Designing a nanobody against the bacterial protein YqeC

The target was YqeC, a bacterial selenium-dependent hydroxylase accessory protein, with this sequence: MTLIEALALKDREVISLVGGGGKTTLLFALGHELAAHRKGVILTTTTKIREPAVSSFGFFLAPHLSAMMEWIGQNRERHPFLLVGRERLANGKLQGVPPQWVDKIYSLEGVSVIVVEADGAAGRPLKAPREGEPVVPGCTTLLIPVLGIDGLGCPLDEHYVFRSEIAARLLNRPTGSIVTKEIIASLVAEAVKNRPKGAIVIPFINKIDLTDGLEKARNLAQVLLSMPEPKIERVLLGQARHSPVVKEICSHSPRVRDHKYP

The starting binder was a nanobody of 115 residues: EVQLVESGGGLVQAGESLRLSCAASGSIFGIQVRGWYRQPPGKQREGVAAIKSDGSTEYAESVKGRFAISKANAKNTVYLQMNSLRPEDTAVYYCKVADYIDEYWGQGTQVTVSS

The predicted pose of the binder on its target:
């Protein structure tokens, strides 16, 4: 099944990726799939991302919003998708855009989907947000917390949880504590608590191709689905680097019959 | 973890042909470029041939007209057909695959062309 089908995407969306590692891979996976079906697909970040290994897409860096919006207007139908940012940094990363720029870009005619990497995790499977994180655009319609299943059962420390001291304080747990499904659910709740009103939350549990990863991901998904806040109707289980990217959708009520047909 | 495995190398005489294969372990999502590189004895690694996702190909001038790159998407495999081989084609040949973000390299296969 495709990411588009699994997420039940509308014709116009702003998708913000937050949480753990694999967000940049998922960003390009979404761009790739969307480009097969739609025009006006924009990828960006409100933080920093690695420069792509290839640029078989439209790529533009501009320090000013007006130049970026003009370029998008001229190029949104000339490429499979566009990647935009402000500048190259000395460390080989790209500086992203302010979240307010995403709101303005979304207002352009012919822009259908914007996908935003709204958080950094420095390669760790899990993350706790510090003050001012994640940097989510106000126009976000769908928020995807990305979770590495390889963080489950590991120590709550900087090797597995980016900003682990913040996580320990937020959750009232010692550093080095074993990361449980409940700890992961609490990190998700923290990552999305300041989301725009009406934004849908669909977690993506990544790296299910690891040993016992799918079974562990199913169990974690049940905990996420049971949370009273945020209300989560579905959880995607997958591996952003491999086809198929989405292997399974977990949802609430497999035993409830639909009365609309025999 | 993605692994690339080259095969088809060996010892041949000048003028003969070889076909190299490179198979990926598992299905990599969003592959944009597949290619072949080579490292001649005592020299730096150099590009030989590439095939992009749109089917377009590129070749080093030294192999143009003699080598042909192709792919079999269903098998996650890229091929290098090497015709009219010359002693200067002697090298370790490496497979490379790139998605949007990452590059993957094979371990290499030796090709030796004797006169």
């Amino acid at each position: 099944m495709t990411l588009i089908e699994a997420l039940a995407l509308k014709d116009r969306e702003v998708i913000s990726l937050v949480g753990g590692g694999g967000k940049t891979t998922l960003l390009f996976a979404l761009g790739h799939e969307l480009a097969a079906h739609r025009k006006g697909v924009i990828l960006t970040t409100t933080t920093k991302i690695r420069e792509p290994a290839v640029s078989s897409f439209g790529f533009f860096l501009a320090p000013h919003l007006s130049a970026m919006m003009e370029w998008i207007g001229q190029n949104r139908e000339r490429h499979p998708f566009l990647l935009v940012g402000r500048e190259r940094l000395a460390n080989g990363k790209l500086q992203g855009v302010p979240p307010q720029w995403v709101d303005k870009i979304y207002s352009l005619e012919g822009v259908s989907v914007i996908v935003v990497e709204a958080d950094g995790a420095a390669g760790r499977p899990l993350k706790a947000p510090r003050e001012g994180e994640p940097v989510v655009p106000g126009c976000t319609t769908l928020l995807i917390p990305v979770l590495g299943i390889d963080g489950l059962g590991c120590p709550l420390d900087e090797h597995y949880v980016f900003r682990s001291e913040i996580a320990a304080r937020l959750l009232n747990r010692p550093t080095g504590s074993i990361v449980t499904k409940e700890i992961i659910a609490s990190l998700v709740a923290e990552a999305v608590k300041n989301r725009p009103k009406g934004a849908i939350v669909i977690p993506f549990i990544n790296k299910i191709d690891l040993t016992d990863g799918l079974e562990k991901a199913r169990n974690l998904a049940q905990v996420l689905l049971s949370m009273p806040e945020p209300k989560i109707e579905r959880v995607l289980l997958g591996q952003a680097r491999h086809s198929p990217v989405v292997k399974e959708i977990c949802s609430h009520s497999p035993r409830v019959r639909d009365h609309k047909y025999p | 973890e993605v692994q690339l495995v080259e095969s088809g190398g060996g010892l041949v005489q000048a003028g003969e042909s070889l076909r190299l294969s490179c198979a990926a372990s598992g299905s990599i999502f969003g592959i944009q470029v597949r290619g072949w590189y080579r490292q001649p004895p005592g020299k730096q690694r150099e590009g030989v041939a590439a095939i992009k996702s749109d089917g377009s190909t590129e070749y080093a001038e030294s192999v143009k007209g003699r080598f042909a790159i192709s792919k079999a998407n269903a098998k996650n495999t890229v091929y290098l057909q090497m015709n009219s081989l010359r002693p200067e084609d002697t090298a370790v040949y490496y497979c490379k695959v790139a998605d949007y973000i990452d590059e993957y390299w094979g371990q290499g296969t030796q090709v030796t062309v004797s006169s």

The site comprised a helical stretch of the target bearing Thr24, Thr25, Phe28, Ala29 and His32, a strand residue, Arg50, and loops bearing Glu51 to Phe57, Phe81, and Ala240 to His242. Numbering is sequential along each chain and follows no antibody scheme. All structures and binding effects described here were computed, and none was measured.

In the starting model, the binder's CDR1 loop laid Ser27 and Phe29 against the target's Arg241 loop, with Phe29 also reaching the helix, while its Gln32 met target Val54 and Ser56. From CDR3, Tyr100 sat among the target's aromatic rings, Ile101 rested on the helix, and Asp102 and Tyr104 made polar contacts with target arginines. Each mutant was made from the best design so far, the incumbent, and compared with it.

The first mutant combined D102E and E103P in CDR3 and was a far poorer predicted binder. Asp102 had formed salt bridges with target Arg50 and Arg241, whereas Glu103 only grazed target Ala53. The mutant could not be placed reliably, so it offered no new contacts to inspect. Glutamate keeps the charge but may reach too far, and proline may have distorted the loop; either could have been responsible.

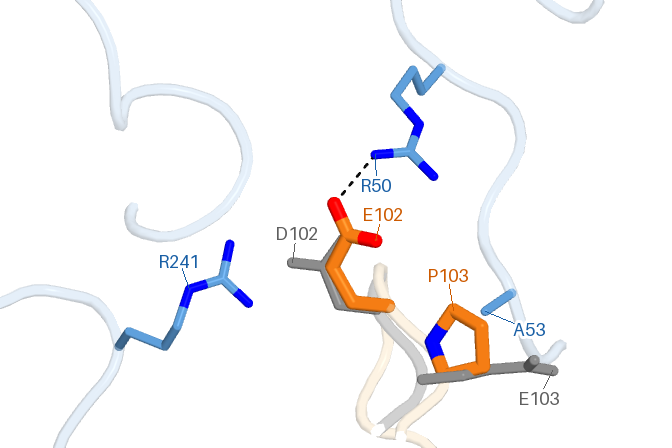
D102E and E103P near target Arg50, Ala53 and Arg241, with old side chains in gray, new ones in orange and target residues in blue. Each close-up shows one of several predicted models, with close polar atoms joined by dashes; the discussion ignores those that don't recur across predictions.

With G30I, in CDR1, the modelled interface improved greatly. Glycine had scarcely reached target His32, and isoleucine now set a hydrophobic side chain against that ring. The binder's neighbouring Phe29 left His32 and gave up a backbone hydrogen bond to target Arg241, but gained contact with Thr25 and Phe28 on the helix. Binder Ser27 also exchanged its backbone hydrogen bond to target His242 for another bond to the same residue. The gain probably came from covering His32 and reseating Phe29 together. This mutant became the incumbent.

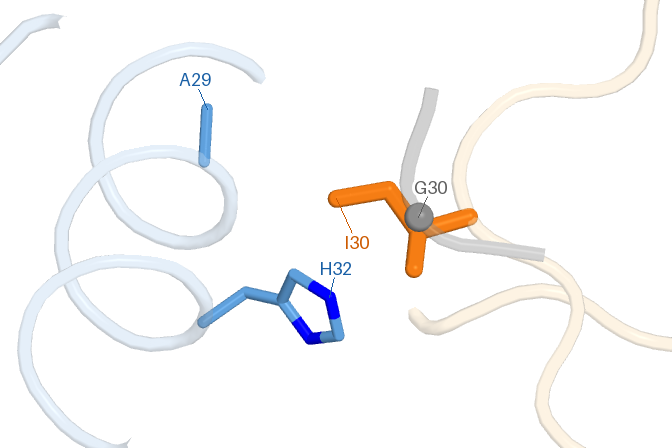
G30I beside target Ala29 and His32.

Y100L, in CDR3, made the modelled interface deteriorate sharply. The tyrosine had nestled among target Phe28, His32, Phe57 and Phe81, with a hydrogen bond to His32 and a main-chain bond to target Ala53. With leucine, no dependable binding arrangement emerged. Leucine is hydrophobic, but it presumably lacked the reach, flat face and polar tip that suited this aromatic pocket.

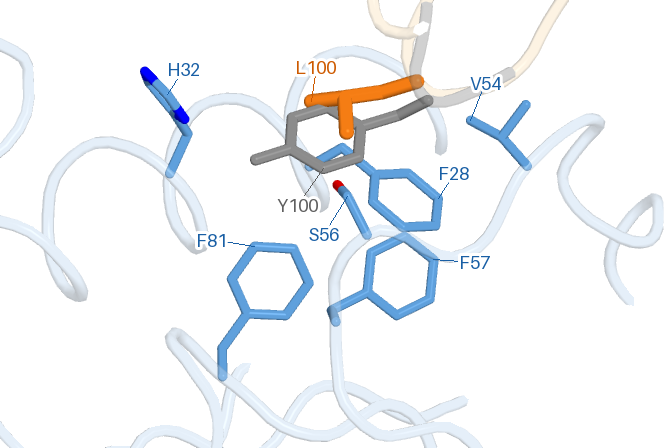
Y100L among target Phe28, His32, Phe57 and Phe81.

Further along CDR3, E103D with Y104N gave a much poorer predicted binder. In the incumbent, Glu103 only brushed target Ala53, and Tyr104 was by then only lightly in touch with target Arg241. The mutant's position on the target was uncertain, and such slight contacts did not explain so large a loss. One or both residues may have supported the shape of the loop.

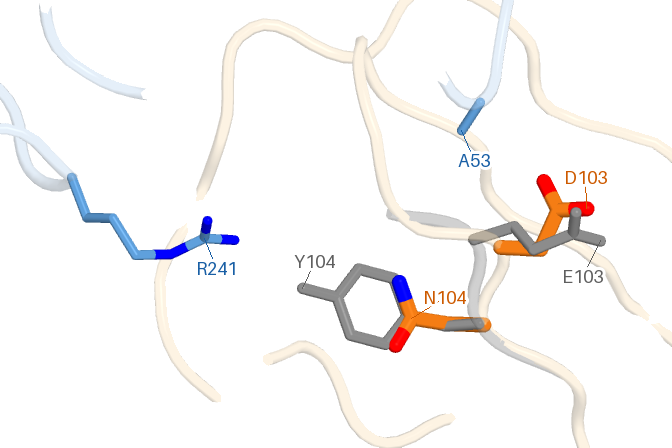
E103D and Y104N, superimposed on the earlier design's pose, near target Ala53 and Arg241.

The CDR1 mutant Q32H was a far poorer predicted binder than the incumbent. Glutamine had lain against target Val54 and hydrogen-bonded to Ser56, and histidine yielded no trustworthy complex. Histidine can also form hydrogen bonds, but its rigid ring may have been unable to put a donor or acceptor where the flexible amide had.

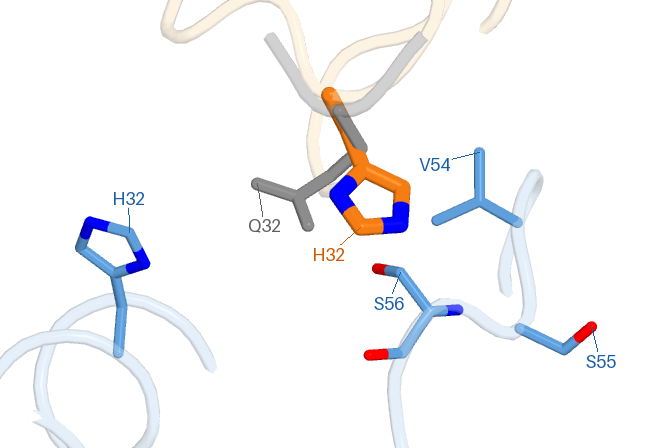
Q32H, superimposed on the earlier design's pose, with target His32, Val54, Ser55 and Ser56.

When F29V was made in CDR1, the modelled interface deteriorated greatly. The phenyl ring had spanned target Thr25, Phe28, Ala29 and Arg241, linking the helix to the adjacent loop. Valine made only a main-chain hydrogen bond to Arg241, and binder Ile101 also lost its contact with Thr25. The smaller side chain apparently left a space that the backbone bond could not make up for.

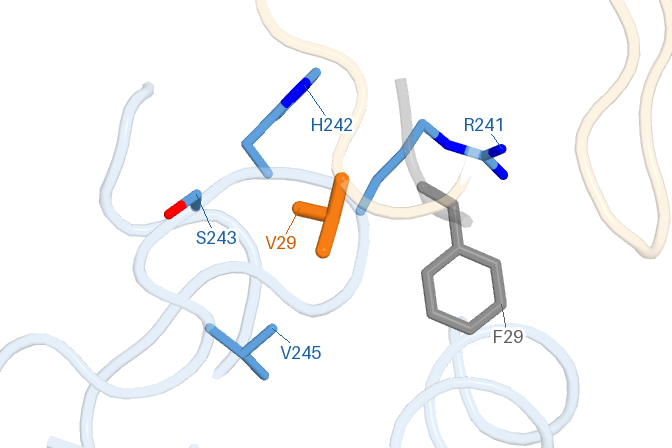
F29V, with the old binder superimposed on the new pose, near target Arg241, His242, Ser243 and Val245.

Pairing I28T in CDR1 with S53Q in CDR2 produced a poorer predicted binder. Neither original residue had touched the target consistently. The new threonine skimmed target Arg241 and Ser243, and the glutamine just reached target His32. These marginal contacts did not account for the decline, and the design carrying G30I alone remained the incumbent.

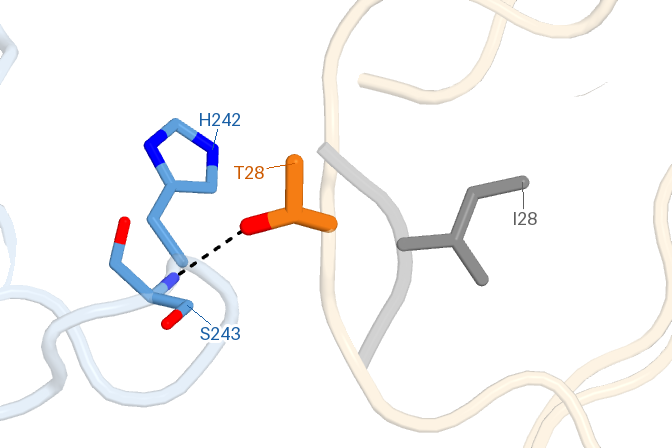
I28T, with the old binder superimposed on the new pose, beside target His242 and Ser243.

S27H in CDR1 together with S53I in CDR2 gave a better predicted binder. Ser27 had hydrogen-bonded to target His242; histidine instead leaned against His242 and bonded to the backbone of target Arg241. Ile53 made glancing contact with target His32, where serine had made no lasting contact. The histidine, offering both a ring surface and a hydrogen bond, looked the likelier contributor, but neither mutation was tested alone. Both joined G30I in the new incumbent.

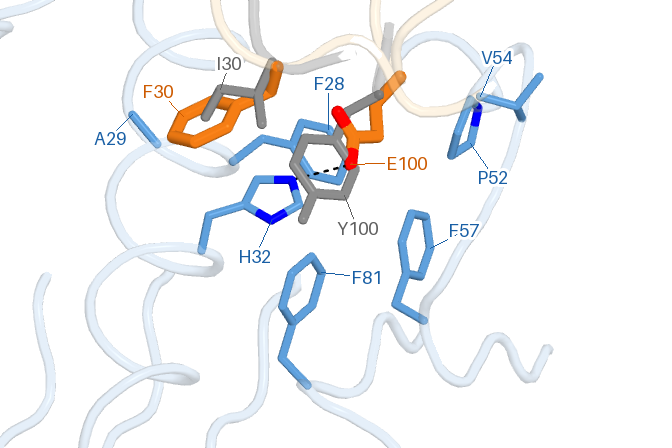
Y100E and I30F among target Phe28, Ala29, His32, Phe57 and Phe81.



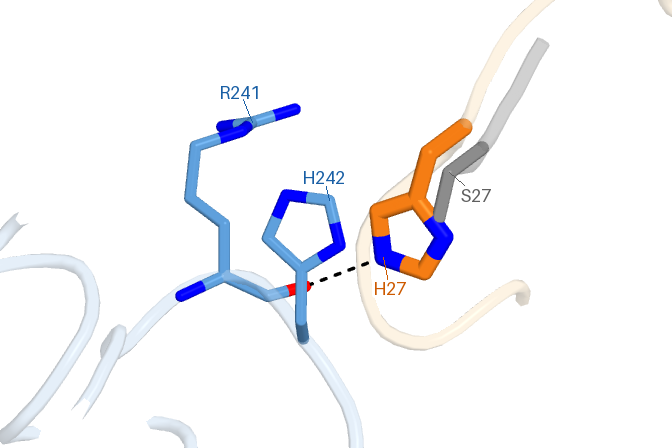
S27H beside target Arg241 and His242.

Just before that mutant, I30F and Y100E had been tried together on the design carrying G30I alone, and the modelled interface had deteriorated severely. Both original residues had touched target His32, and the mutant found no reliable seat. A carboxylate among the target's phenylalanines was probably costly, although the larger ring at binder position 30 could not be judged separately.

Made from the new incumbent, the CDR3 mutant with Y100K and I101T was a much poorer predicted binder. Tyr100 had filled the aromatic pocket while Ile101 covered target Thr24, Thr25 and Phe28. No convincing complex was obtained. Lysine brought charge to a largely nonpolar site and threonine offered the helix less hydrophobic surface, so either or both may have hurt.

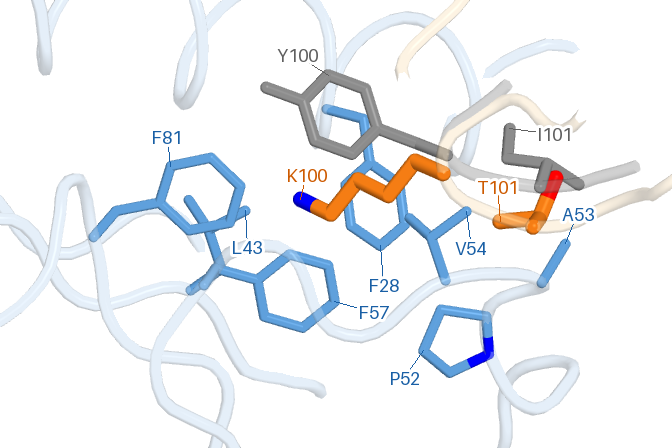
Y100K and I101T, superimposed on the earlier design's pose, with target Phe28, Ala53, Val54, Phe57 and Phe81.

Q32K, in CDR1, caused a large deterioration in the modelled interface. The glutamine's contacts with target Val54 and Ser56 gave way to an uncertain placement of the whole binder. Lysine is longer, charged and unable to accept a hydrogen bond. Taken with the histidine mutant, this suggested that the position depended on the particular shape and bonding of a neutral amide.

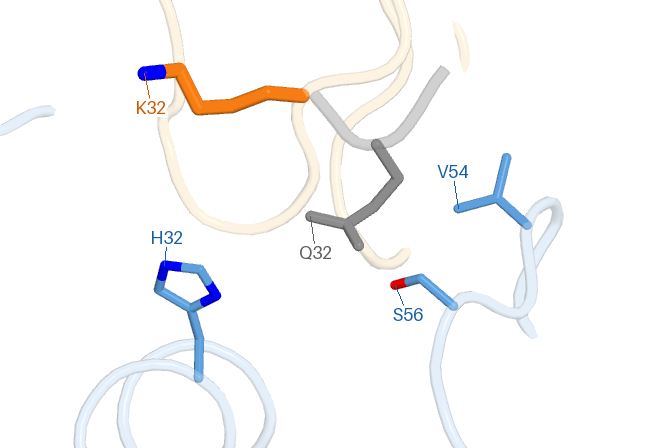
Q32K near target His32, Val54 and Ser56.

Y100R, in CDR3, was a far poorer predicted binder. Where tyrosine had sat among the target's rings and bonded to its His32, arginine left the complex poorly defined. Arginine has a flat end group and donates hydrogen bonds, but its charge and flexible stem probably made it a weak substitute for the phenol ring.

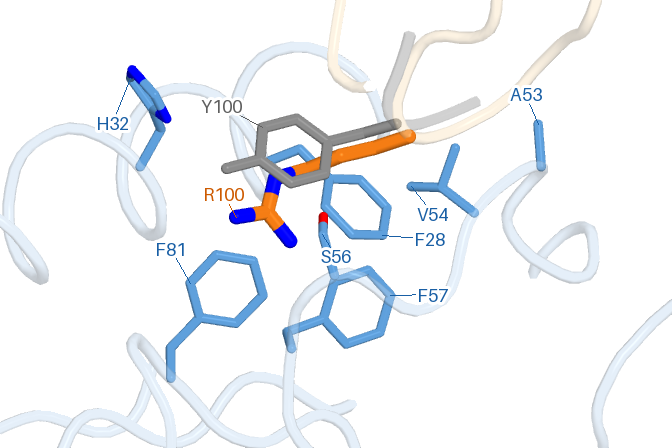
Y100R, superimposed on the earlier design's pose, among target Phe28, His32, Phe57 and Phe81.

With V33F in CDR1 and Y100F in CDR3, the modelled interface deteriorated greatly. Phe100 retained the aromatic contacts and the main-chain bond to target Ala53, but lost the hydrogen bond to target His32. Binder residue 33 only grazed target Val54 both before and after. The missing hydroxyl was a plausible cause, though the added bulk at position 33 could also have disturbed the binder's own loops.

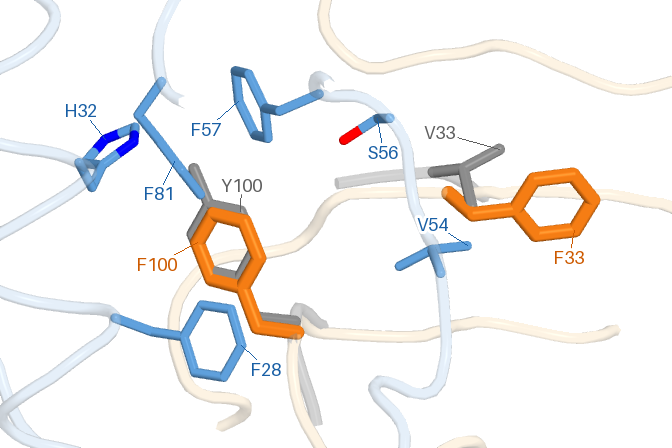
Y100F and V33F with target Phe28, His32, Val54, Phe57 and Phe81.

A98Q, near the start of CDR3, made a poorer predicted binder. Alanine had hardly touched target Val54, whereas glutamine pressed against it and hydrogen-bonded to the backbone of target Ala53. The added contacts did not explain the result; crowding or the cost of burying an amide may have outweighed them. The incumbent was retained.

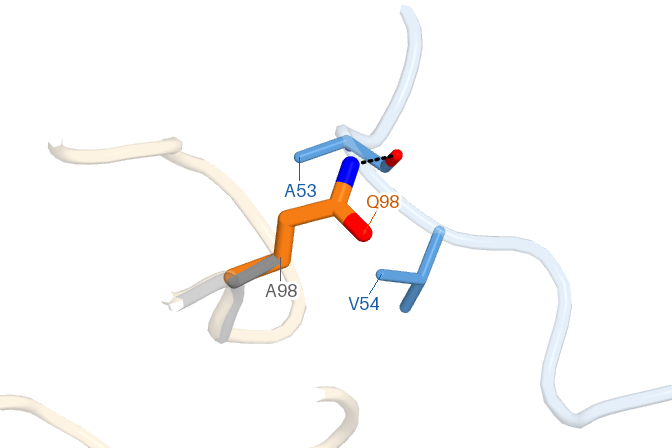
A98Q beside target Ala53 and Val54.

The best design overall carried S27H, G30I and S53I. It was a far better predicted binder than the starting nanobody, although its interface was modelled with only moderate confidence.

Its sequence was: EVQLVESGGGLVQAGESLRLSCAASGHIFIIQVRGWYRQPPGKQREGVAAIKIDGSTEYAESVKGRFAISKANAKNTVYLQMNSLRPEDTAVYYCKVADYIDEYWGQGTQVTVSS

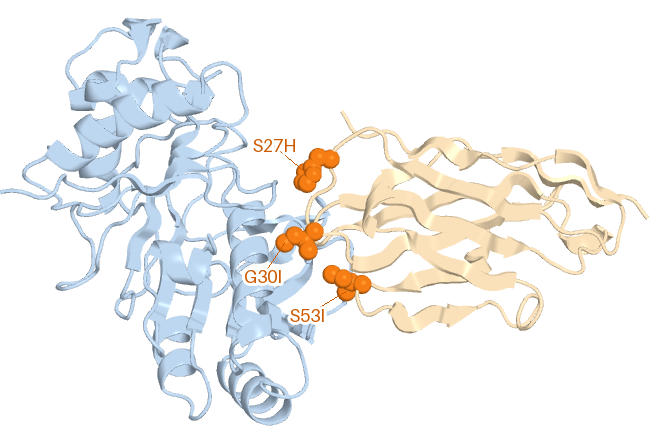
The final complex, with the target in pale blue, the binder in pale orange and the side chains that differ from the start as orange spheres.

The predictions favored a binder that covered the target's helix and aromatic pocket with well-fitted, largely nonpolar side chains. Tyrosine at binder position 100 met target Phe28, Phe57 and Phe81 and bonded to His32. Around it, the binder's Phe29 bridged the helix and Arg241, Ile30 covered His32, and Ile101 lay on Thr24, Thr25 and Phe28. At the polar edges, the favored design had Gln32 facing target Ser56, Asp102 paired with target Arg50 and Arg241, and Tyr104 and His27 bonding to Arg241, the histidine having arrived together with Ile53.

The predictions went against shrinking binder Phe29, replacing Gln32 with histidine or lysine, and enlarging Ala98 to glutamine. They also disfavored every mutant lacking Tyr100, whether the replacement was aliphatic, charged or aromatic, and both paired changes within binder positions 102 to 104. An extra hydrogen bond or contact did not by itself ensure a better predicted binder.